# Exploring a nanobody interface with a C40 family peptidase

The target is a C40 family peptidase from Micromonosporaceae.

Target sequence: MVSFALAQVGKRYVYATSGPNTYDCSGLVAAAYAKVGIKLPHQSEQIAAKGRRVPSGQWMPGDVIHTSGHVAIYIGGGKMVEAANPSSGVRVAPVRGGTAYRFL

Starting nanobody, numbered sequentially rather than by an antibody scheme: QVQLVESGGGSVQPGESLRLSCQASGRGLEDYGFAWYRQAPGKQRELVARIFLVNYTIYGDSAWGRFTISRDNTRNTVYLQMTSLNVEDTAVYYCNGRNLMLRTLAELKDYWGRGTQVTVSS

Co-folded model of the target and the binder:
């Protein structure tokens, strides 16, 4: 699922989309988890509400990082893949804080 | 800004193995994803394999199960190990690089090598 999300780097951010050509933040996360048979809502707060919280020292690749109004996929090494905003699109970025949730 | 140079191509017989190398030069290469593409005469360029960072890989349908992409960040080199080669693998193989840590989509750029020929014939 992480490799799928990384393969989307460079695609556009479009509000309320979940692929294959454009994504928003929760759309990217939902599309990636759909690849492993896990259905997530297309809304960042609802995704966080369904997950099991993971302490920061225990984060693993695949965990969903939630900040207010935003979700991304942790990929290890203090980095995440995200559909960031219309200017940046889908990219890898340093983790900027937040709370991680596990769905595995 | 990023240069990619392929090597290791050549002529082999069906069933043999070959290892391609791509030497990358430039700045910030640890933030790049790399790929191998190929193009046979009269066909469109197709993805063979892609590696993101260290351990995240994707394989094209033609390569799955036979080819392995890897990278050595200390040598800035990307490898494609090809096994069980057949005539259909004959193509020019291209190395591709792309910065994954975009600030804006305007920074999105694919870098390509010149390619290396692989020929599989009996």
């Amino acid at each position: 699922m992480v490799s799928f999300a990384l393969a989307q780097v460079g695609k556009r951010y479009v509000y309320a989309t979940s692929g294959p050509n454009t994504y928003d933040c929760s759309g990217l996360v939902a599309a990636a988890y759909a690849k492993v048979g896990i259905k997530l809502p297309h809304q960042s707060e609802q995704i966080a509400a369904k997950g099991r919280r993971v302490p920061s020292g225990q984060w693993m690749p695949g965990d969903v990082i939630h900040t207010s109004g935003h979700v991304a996929i942790y990929i290890g090494g203090g980095k995440m893949v995200e559909a960031a905003n219309p200017s940046s699109g889908v990219r890898v970025a340093p983790v900027r804080g937040g709370t991680a949730y596990r769905f595995l | 800004q990023v240069q990619l140079v392929e090597s290791g191509g050549g002529s082999v017989q069906p069933g043999e193995s070959l290892r391609l190398s791509c030497q990358a030069s430039g700045r910030g290469l640890e933030d790049y994803g790399f790929a191998w593409y190929r193009q046979a005469p009269g066909k469109q360029r197709e993805l063979v394999a892609r590696i993101f960072l260290v351990n995240y890989t994707i394989y094209g349908d033609s390569a799955w199960g036979r080819f392995t992409i890897s990278r050595d960040n200390t040598r800035n080199t990307v490898y494609l190990q090809m096994t069980s080669l057949n005539v259909e693998d004959t193509a020019v193989y291209y190395c591709n690089g792309r910065n994954l840590m975009l600030r804006t989509l305007a920074e999105l750029k694919d870098y390509w090598g010149r390619g290396t020929q692989v020929t599989v014939s009996s």

Every structure and effect described here comes from computational prediction rather than measurement.

## Design 1: I58F/L102V

The starting nanobody is the first template, meaning the best design so far. Its I58, in CDR2, rests against target S3, and its L102, in CDR3, makes a backbone hydrogen bond to target R91. In what direction, if any, would I58F/L102V move binding?

Result: Sharply downward, in the prediction. No reliable bound arrangement emerges, so neither replacement can be singled out. Both are dropped.

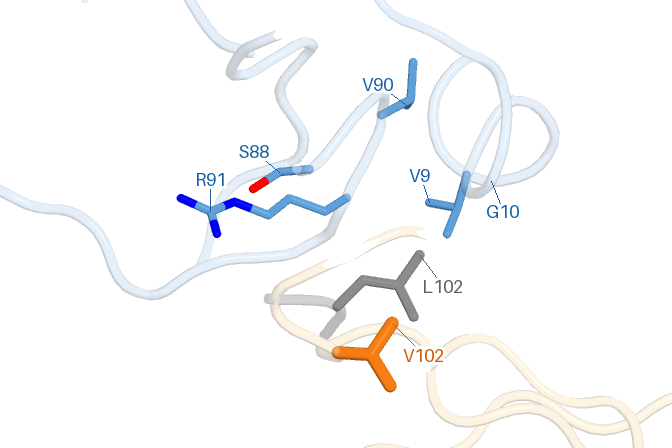
L102V near target V9 and R91, with the old side chain gray, the new one orange and target residues blue. Dashes in these pictures mark polar contacts in a single prediction; the text counts only contacts that most of the models share.

## Design 2: Y56I

Binder Y56, in CDR2, touches target V2, L6 and I75 and hydrogen-bonds to the I75 backbone. How would you characterise the effect of Y56I?

Result: Neutral, with predicted binding about the same, so the template stays. Isoleucine settles against target S3 and L6. Binder D31 loses its salt bridge to target K79, and binder T57 its hydrogen bond to target S3. New packing elsewhere, on target V92 and K79, may compensate.

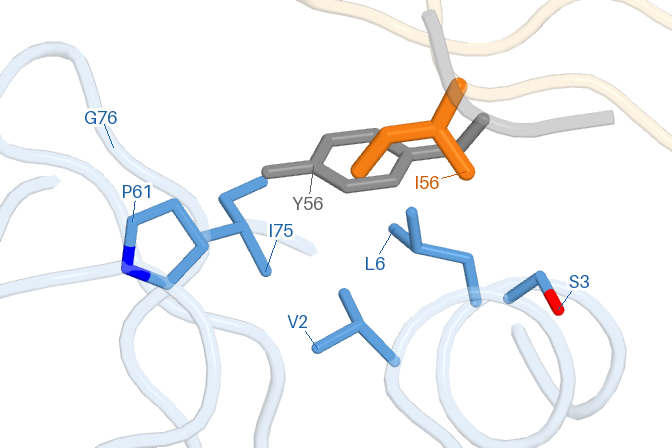
Y56I beside target V2, S3, L6 and I75.

## Design 3: F52L/L53I

In CDR2, F52 lies on the target's helical residues L6 and A7, while L53 meets I75 on a target strand. Is F52L/L53I likely to hurt the interaction?

Result: Yes, it is predicted to hurt, and the pair is discarded. Binder L52 keeps target L6 but loses A7, while binder I53 reaches target I75 and V92. Thinner coverage of the helix may outweigh the added strand contact.

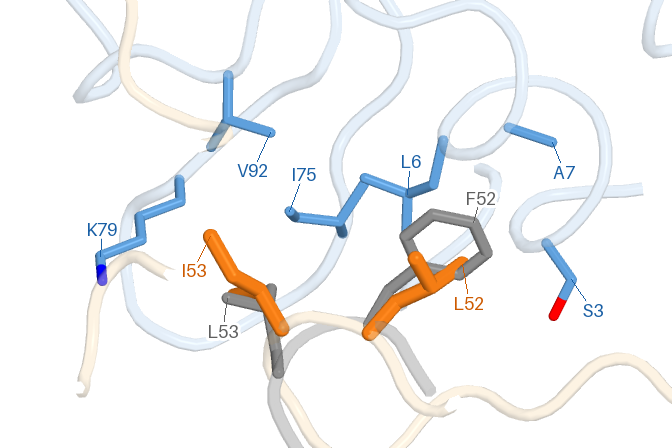
F52L/L53I with target L6, A7, I75 and V92.

## Design 4: Y56R/R103L

Binder Y56 sits among target V2, L6 and I75, and R103 in CDR3 makes a backbone hydrogen bond to target S88. Which way, if any, would Y56R/R103L shift binding?

Result: Far downward, as computed, and neither replacement is kept. The nanobody cannot be placed with confidence. A charged arginine may suit the hydrophobic surroundings of position 56 poorly, though R103L could also contribute.

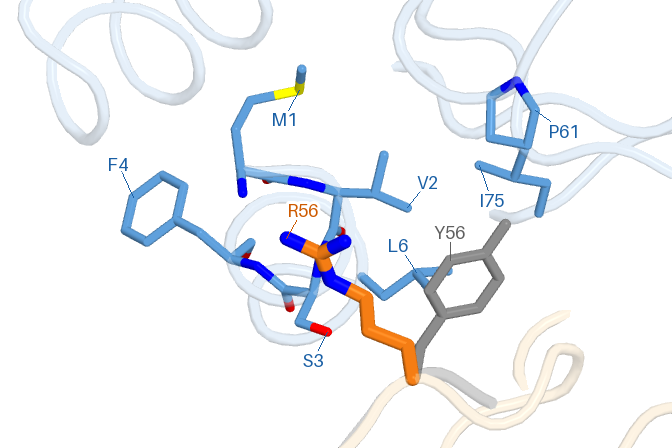
Y56R laid onto the template's pose, near target V2, L6 and I75.

## Design 5: M101Q

M101, in CDR3, stretches across target V92, A93 and P94. What effect does M101Q have on binding?

Result: Very unfavourable. Predicted binding suffers greatly, with no dependable pose, so methionine stays. Glutamine is similar in length but ends in a polar amide, which probably gains little from leaving water for this nonpolar patch.

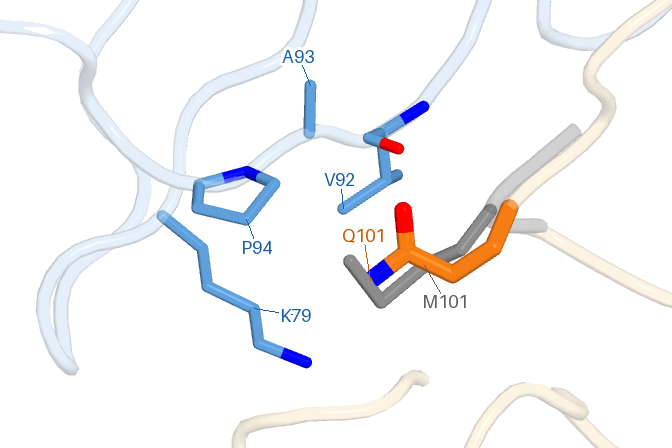
M101Q alongside target K79, V92, A93 and P94.

## Design 6: F52E/R98W

Binder F52 covers target L6 and A7, whereas R98 in CDR3 only grazes target V9. Would you expect F52E/R98W to harm the interaction?

Result: Yes, the predicted harm is severe, and the template stands. There is no trustworthy complex to inspect. Placing a carboxylate against hydrophobic helix residues is a plausible cause, but this pair cannot separate that from the added bulk of tryptophan.

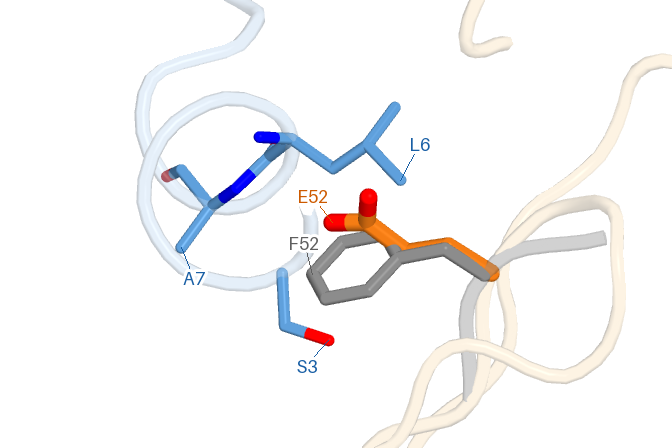
F52E overlaid on the template's pose, beside target S3, L6 and A7.

## Design 7: L105H

L105, in CDR3, nestles against target loop residues G10, R12, S88 and G89, and its backbone hydrogen-bonds to that of target S87. In what direction, if any, would L105H move binding?

Result: Downward, the prediction says, so leucine remains. The binding pose becomes uncertain. A flat, polar imidazole may fit between these loops less well than a branched aliphatic side chain.

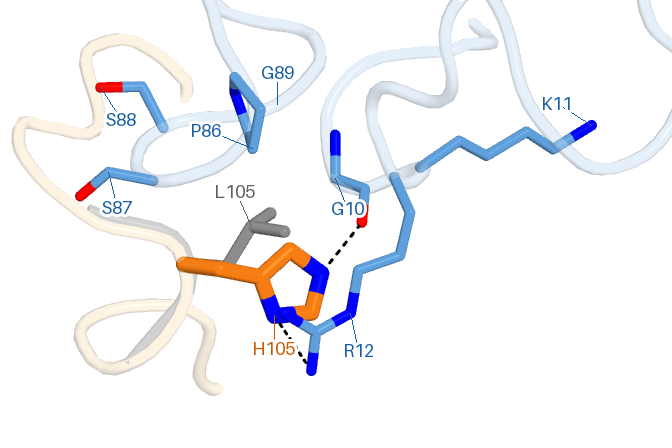
L105H among target G10, R12, S87, S88 and G89.

## Design 8: I58A/L102P

Binder I58 contacts target S3, and the backbone of binder L102 bonds to target R91. How would you describe the effect of I58A/L102P?

Result: Unfavourable. Modelled binding suffers, and the pair is set aside. Alanine has no lasting target contact, and proline merely brushes R91. Proline lacks an amide hydrogen and restricts the backbone, which could explain the missing bond, although either replacement may account for the decline.

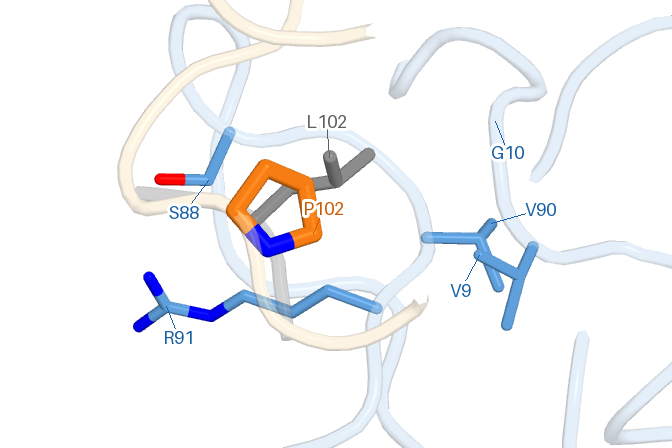
L102P near target V9, V90 and R91.

## Design 9: R103N

Binder R103 engages target S88 through a backbone hydrogen bond. Is R103N likely to hurt the interaction?

Result: Yes, weaker binding is predicted, so arginine is retained. Asparagine preserves the S88 bond and adds one to target R91. However, binder L102 loses its own bond to R91, and binder D31 loses its salt bridge to target K79. The new hydrogen bond seems to come at the expense of existing interactions.

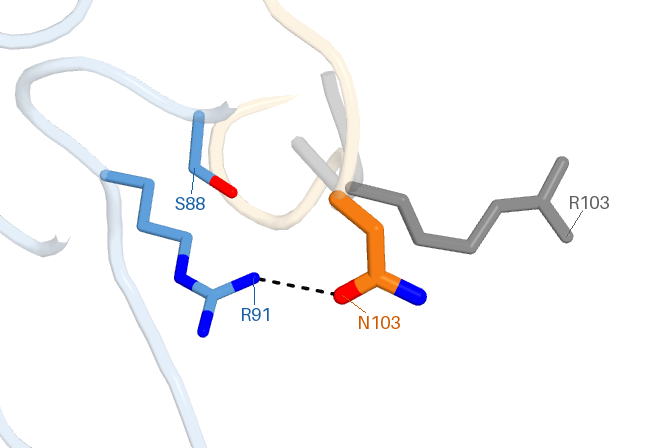
R103N with target S88 and R91.

## Design 10: Y56R/L100K

Binder Y56 contacts target V2, L6 and I75. L100, in CDR3, leans on target V9 and V92 and pairs with the V92 backbone. Where, if anywhere, would Y56R/L100K take binding?

Result: Steeply downward in the prediction, with no convincing pose, and both are dropped. Each replacement brings positive charge to a hydrophobic contact. That is probably costly, but their shares of the loss are unknown.

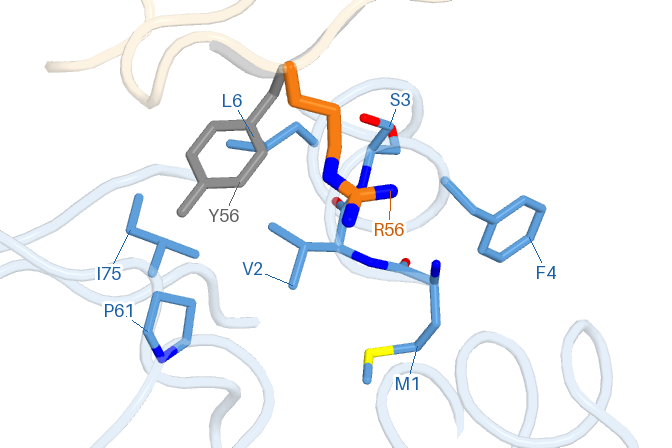
Y56R superimposed on the template's pose, with target V2, L6 and I75.

## Design 11: L105F

Binder L105 lies against target G10, R12, S88 and G89. How would you characterise the effect of L105F?

Result: Unfavourable, as computed binding weakens and the template keeps leucine. Phenylalanine retains the backbone bond to target S87 and adds packing with K11 and S87, but leaves G10. Since histidine also falls short, this site appears to prefer leucine's shape to a ring, even a hydrophobic one.

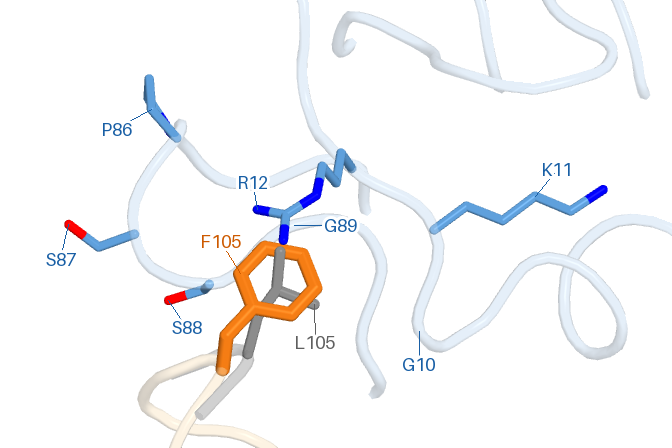
L105F amid target G10, K11, R12, S87 and S88.

## Design 12: L53I/L100V

Binder L53 touches target I75, and binder L100 touches target V9 and V92. Would L53I/L100V be likely to harm the interaction?

Result: Yes, predicted binding declines, and neither is adopted. Valine keeps both contacts and the backbone bond to V92, while isoleucine adds target K79 and V92. Binder D31 loses its salt bridge, but that also happens in neutral design 2, so the contacts do not clearly explain this outcome.

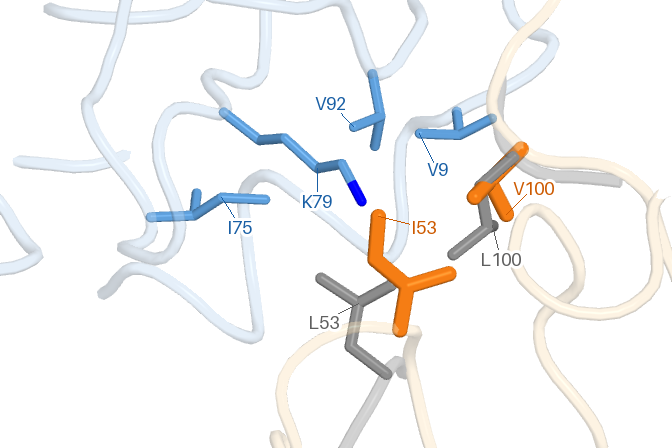
L53I/L100V with target V9, I75, K79 and V92.

## Design 13: L53H/T104N

Binder L53 rests on target I75, while T104 in CDR3 only skims target S87 and S88. Which way, if any, would L53H/T104N move binding?

Result: Downward, as modelled, leaving the template unchanged. Asparagine stays peripheral, and histidine trades I75 for target V92. Binder Y56 also lets go of I75, and binder T57 loses its bond to target S3. This suggests a disturbed CDR2, though L53H is not tested alone.

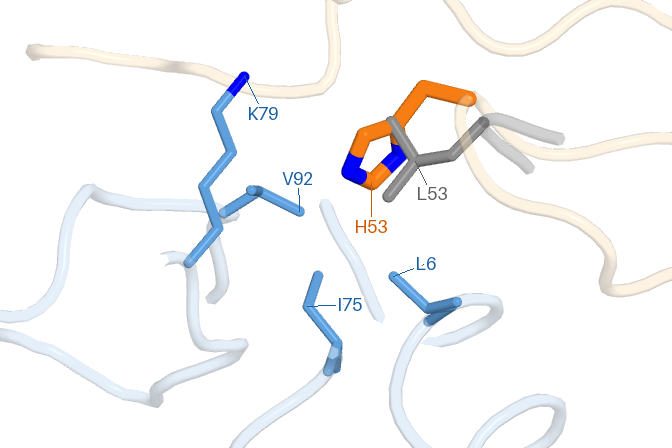
L53H near target L6, I75, K79 and V92.

## Design 14: F52L

The ring of binder F52 spans target L6 and A7. What is the effect of F52L on its own?

Result: Strongly unfavourable. Predicted binding falls a long way, no pose is reliable, and phenylalanine stays. Hydrophobicity alone seems insufficient here, perhaps because the helix needs a broad ring to cover it. Why the loss is milder alongside L53I in design 3 is unclear.

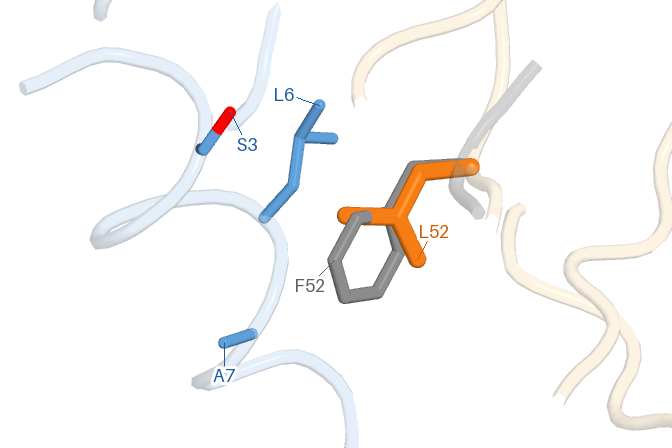
F52L facing target S3, L6 and A7.

## Design 15: L100Y

Binder L100 contacts target V9 and V92 and shares a backbone hydrogen bond with V92. Is L100Y likely to hurt the interaction?

Result: No, it is predicted to help, and this design becomes the template. Tyrosine keeps those interactions, while binder F52, L53 and V54 gain contacts with target S3, V92 and I75, respectively. Binder D31 loses its salt bridge, and Y56 its hold on target I75. The larger side chain may help by changing how CDR2 sits on the target.

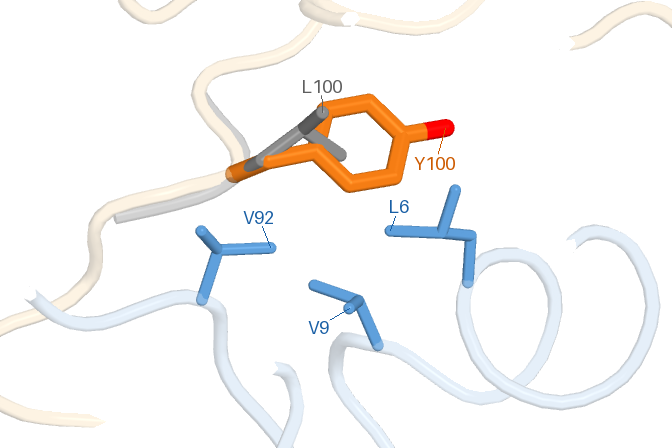
L100Y beside target L6, V9 and V92.

## Design 16: F52E

In the template carrying Y100, binder F52 covers target S3, L6 and A7. In what direction, if any, would F52E move binding?

Result: Far downward, by prediction, so it is discarded. Glutamate touches only L6, and binder M101 loses contact with target K79. Together with F52L, this points to a need for a large nonpolar face against the helix.

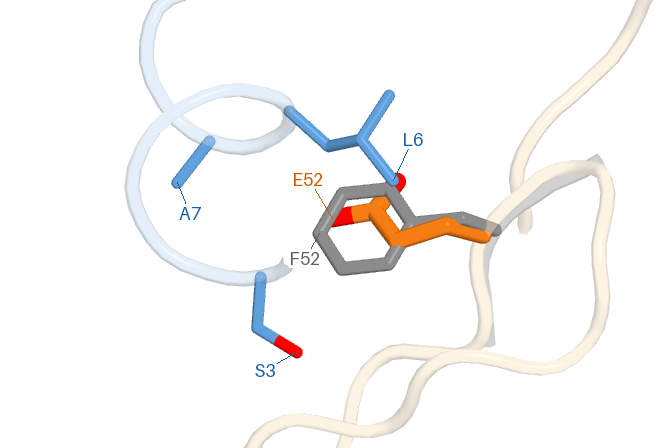
F52E next to target S3, L6 and A7.

## Design 17: V54L/M101V

V54, in CDR2, touches target I75, and binder M101 now spans target K79, V92, A93 and P94. How would you describe the effect of V54L/M101V?

Result: Favourable. Modelled binding improves, and both join Y100 in the template. Leucine reaches target I75 and G76, while valine retains only V92. Binder Y56 regains its packing and hydrogen bond with target I75, and binder L53 meets target K79. A closer CDR2 fit may outweigh the smaller footprint at 101, but neither replacement can take sole credit.

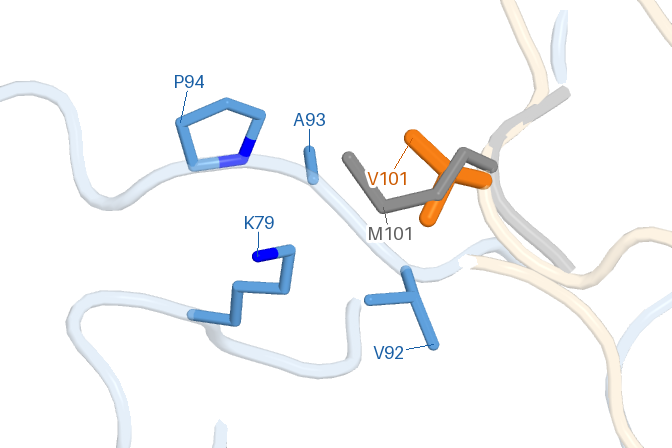
M101V alongside target K79, V92, A93 and P94.

## Design 18: Y100Q/V101F

Binder Y100 lies against target V9 and V92, and binder V101 against V92 alone. Would you expect Y100Q/V101F to harm the interaction?

Result: Yes, computed binding drops, and the template stands. Glutamine keeps the packing and backbone bond with V92 but loses V9, while phenylalanine spreads over target K79, V92, A93 and P94. Wider coverage at 101 may not repay a polar side chain at 100, though the ring could itself be a poor fit.

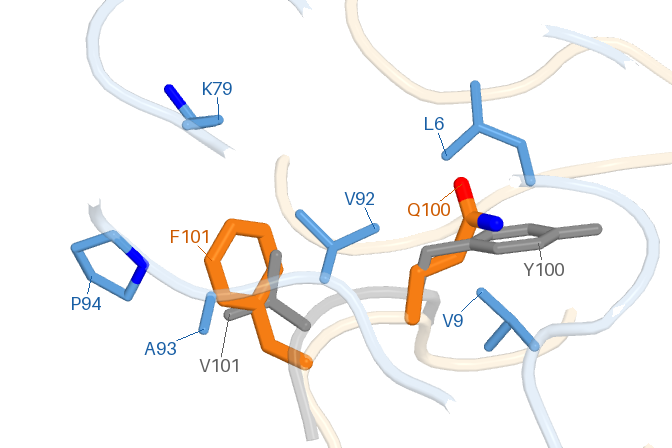
Y100Q/V101F with target V9, K79, V92, A93 and P94.

## Design 19: I58D/L108N

Binder I58 now makes only glancing contact with target S3 and A7, and L108 in CDR3 rests on target G10. Which way, if any, would I58D/L108N shift binding?

Result: Upward, in the prediction, and both enter the template. Asparagine stays against G10 and hydrogen-bonds to its backbone, while aspartate has no persistent target contact. Binder R98 gains a bond to the target V9 backbone, although binder L53 and Y100 stop packing against target V92. The new bonds plausibly drive the gain, but the two replacements are not tested separately.

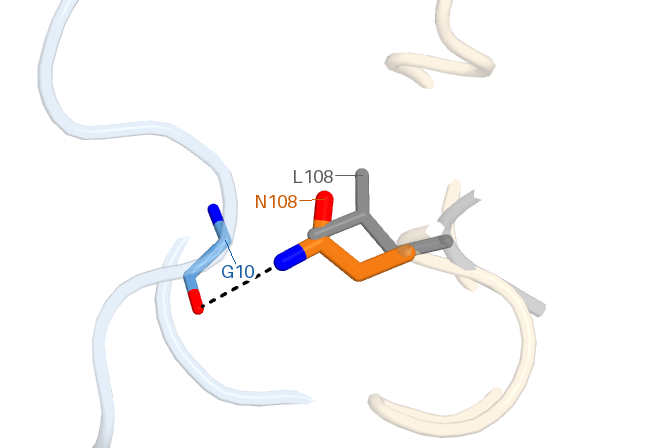
L108N beside target G10.

## The best design

Design 19 is the best overall, carrying V54L/I58D/L100Y/M101V/L108N. It is predicted to bind far better than the starting nanobody, and its interface is modelled with confidence.

Final sequence: QVQLVESGGGSVQPGESLRLSCQASGRGLEDYGFAWYRQAPGKQRELVARIFLLNYTDYGDSAWGRFTISRDNTRNTVYLQMTSLNVEDTAVYYCNGRNYVLRTLAENKDYWGRGTQVTVSS

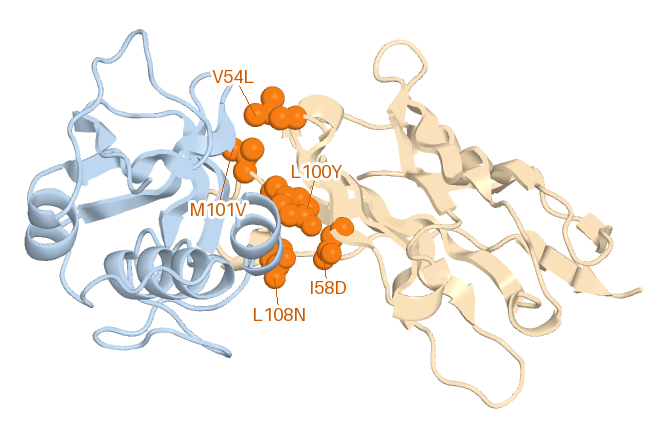
The final complex, with the target pale blue, the binder pale orange and side chains that differ from the start as orange spheres.

## What this target wants from a binder

In CDR2, the predictions favour hydrophobic coverage of the target's N-terminal helix and the strand around I75. The clearest preference is phenylalanine at binder position 52, over target S3, L6 and A7. Binder L54 and Y56 cover target I75, although isoleucine at 56 does about as well in the starting nanobody.

In CDR3, they favour backbone hydrogen bonds from binder positions 100, 102, 103 and 105 to target V92, R91, S88 and S87, respectively. The preferred side chains are tyrosine at 100, a nonpolar residue such as valine at 101, arginine at 103, and leucine at 102 and 105. Polar groups appear useful where they can reach the target's backbone, as binder R98 and N108 do at V9 and G10.

The predictions argue against leucine or glutamate at binder position 52, glutamine at 101, asparagine at 103 and rings at 105. Paired replacements also caution, less directly, against positive charge at 56 or 100 and proline at 102. Extra contacts alone do not ensure better predicted binding, so judge each replacement by what happens across both loops.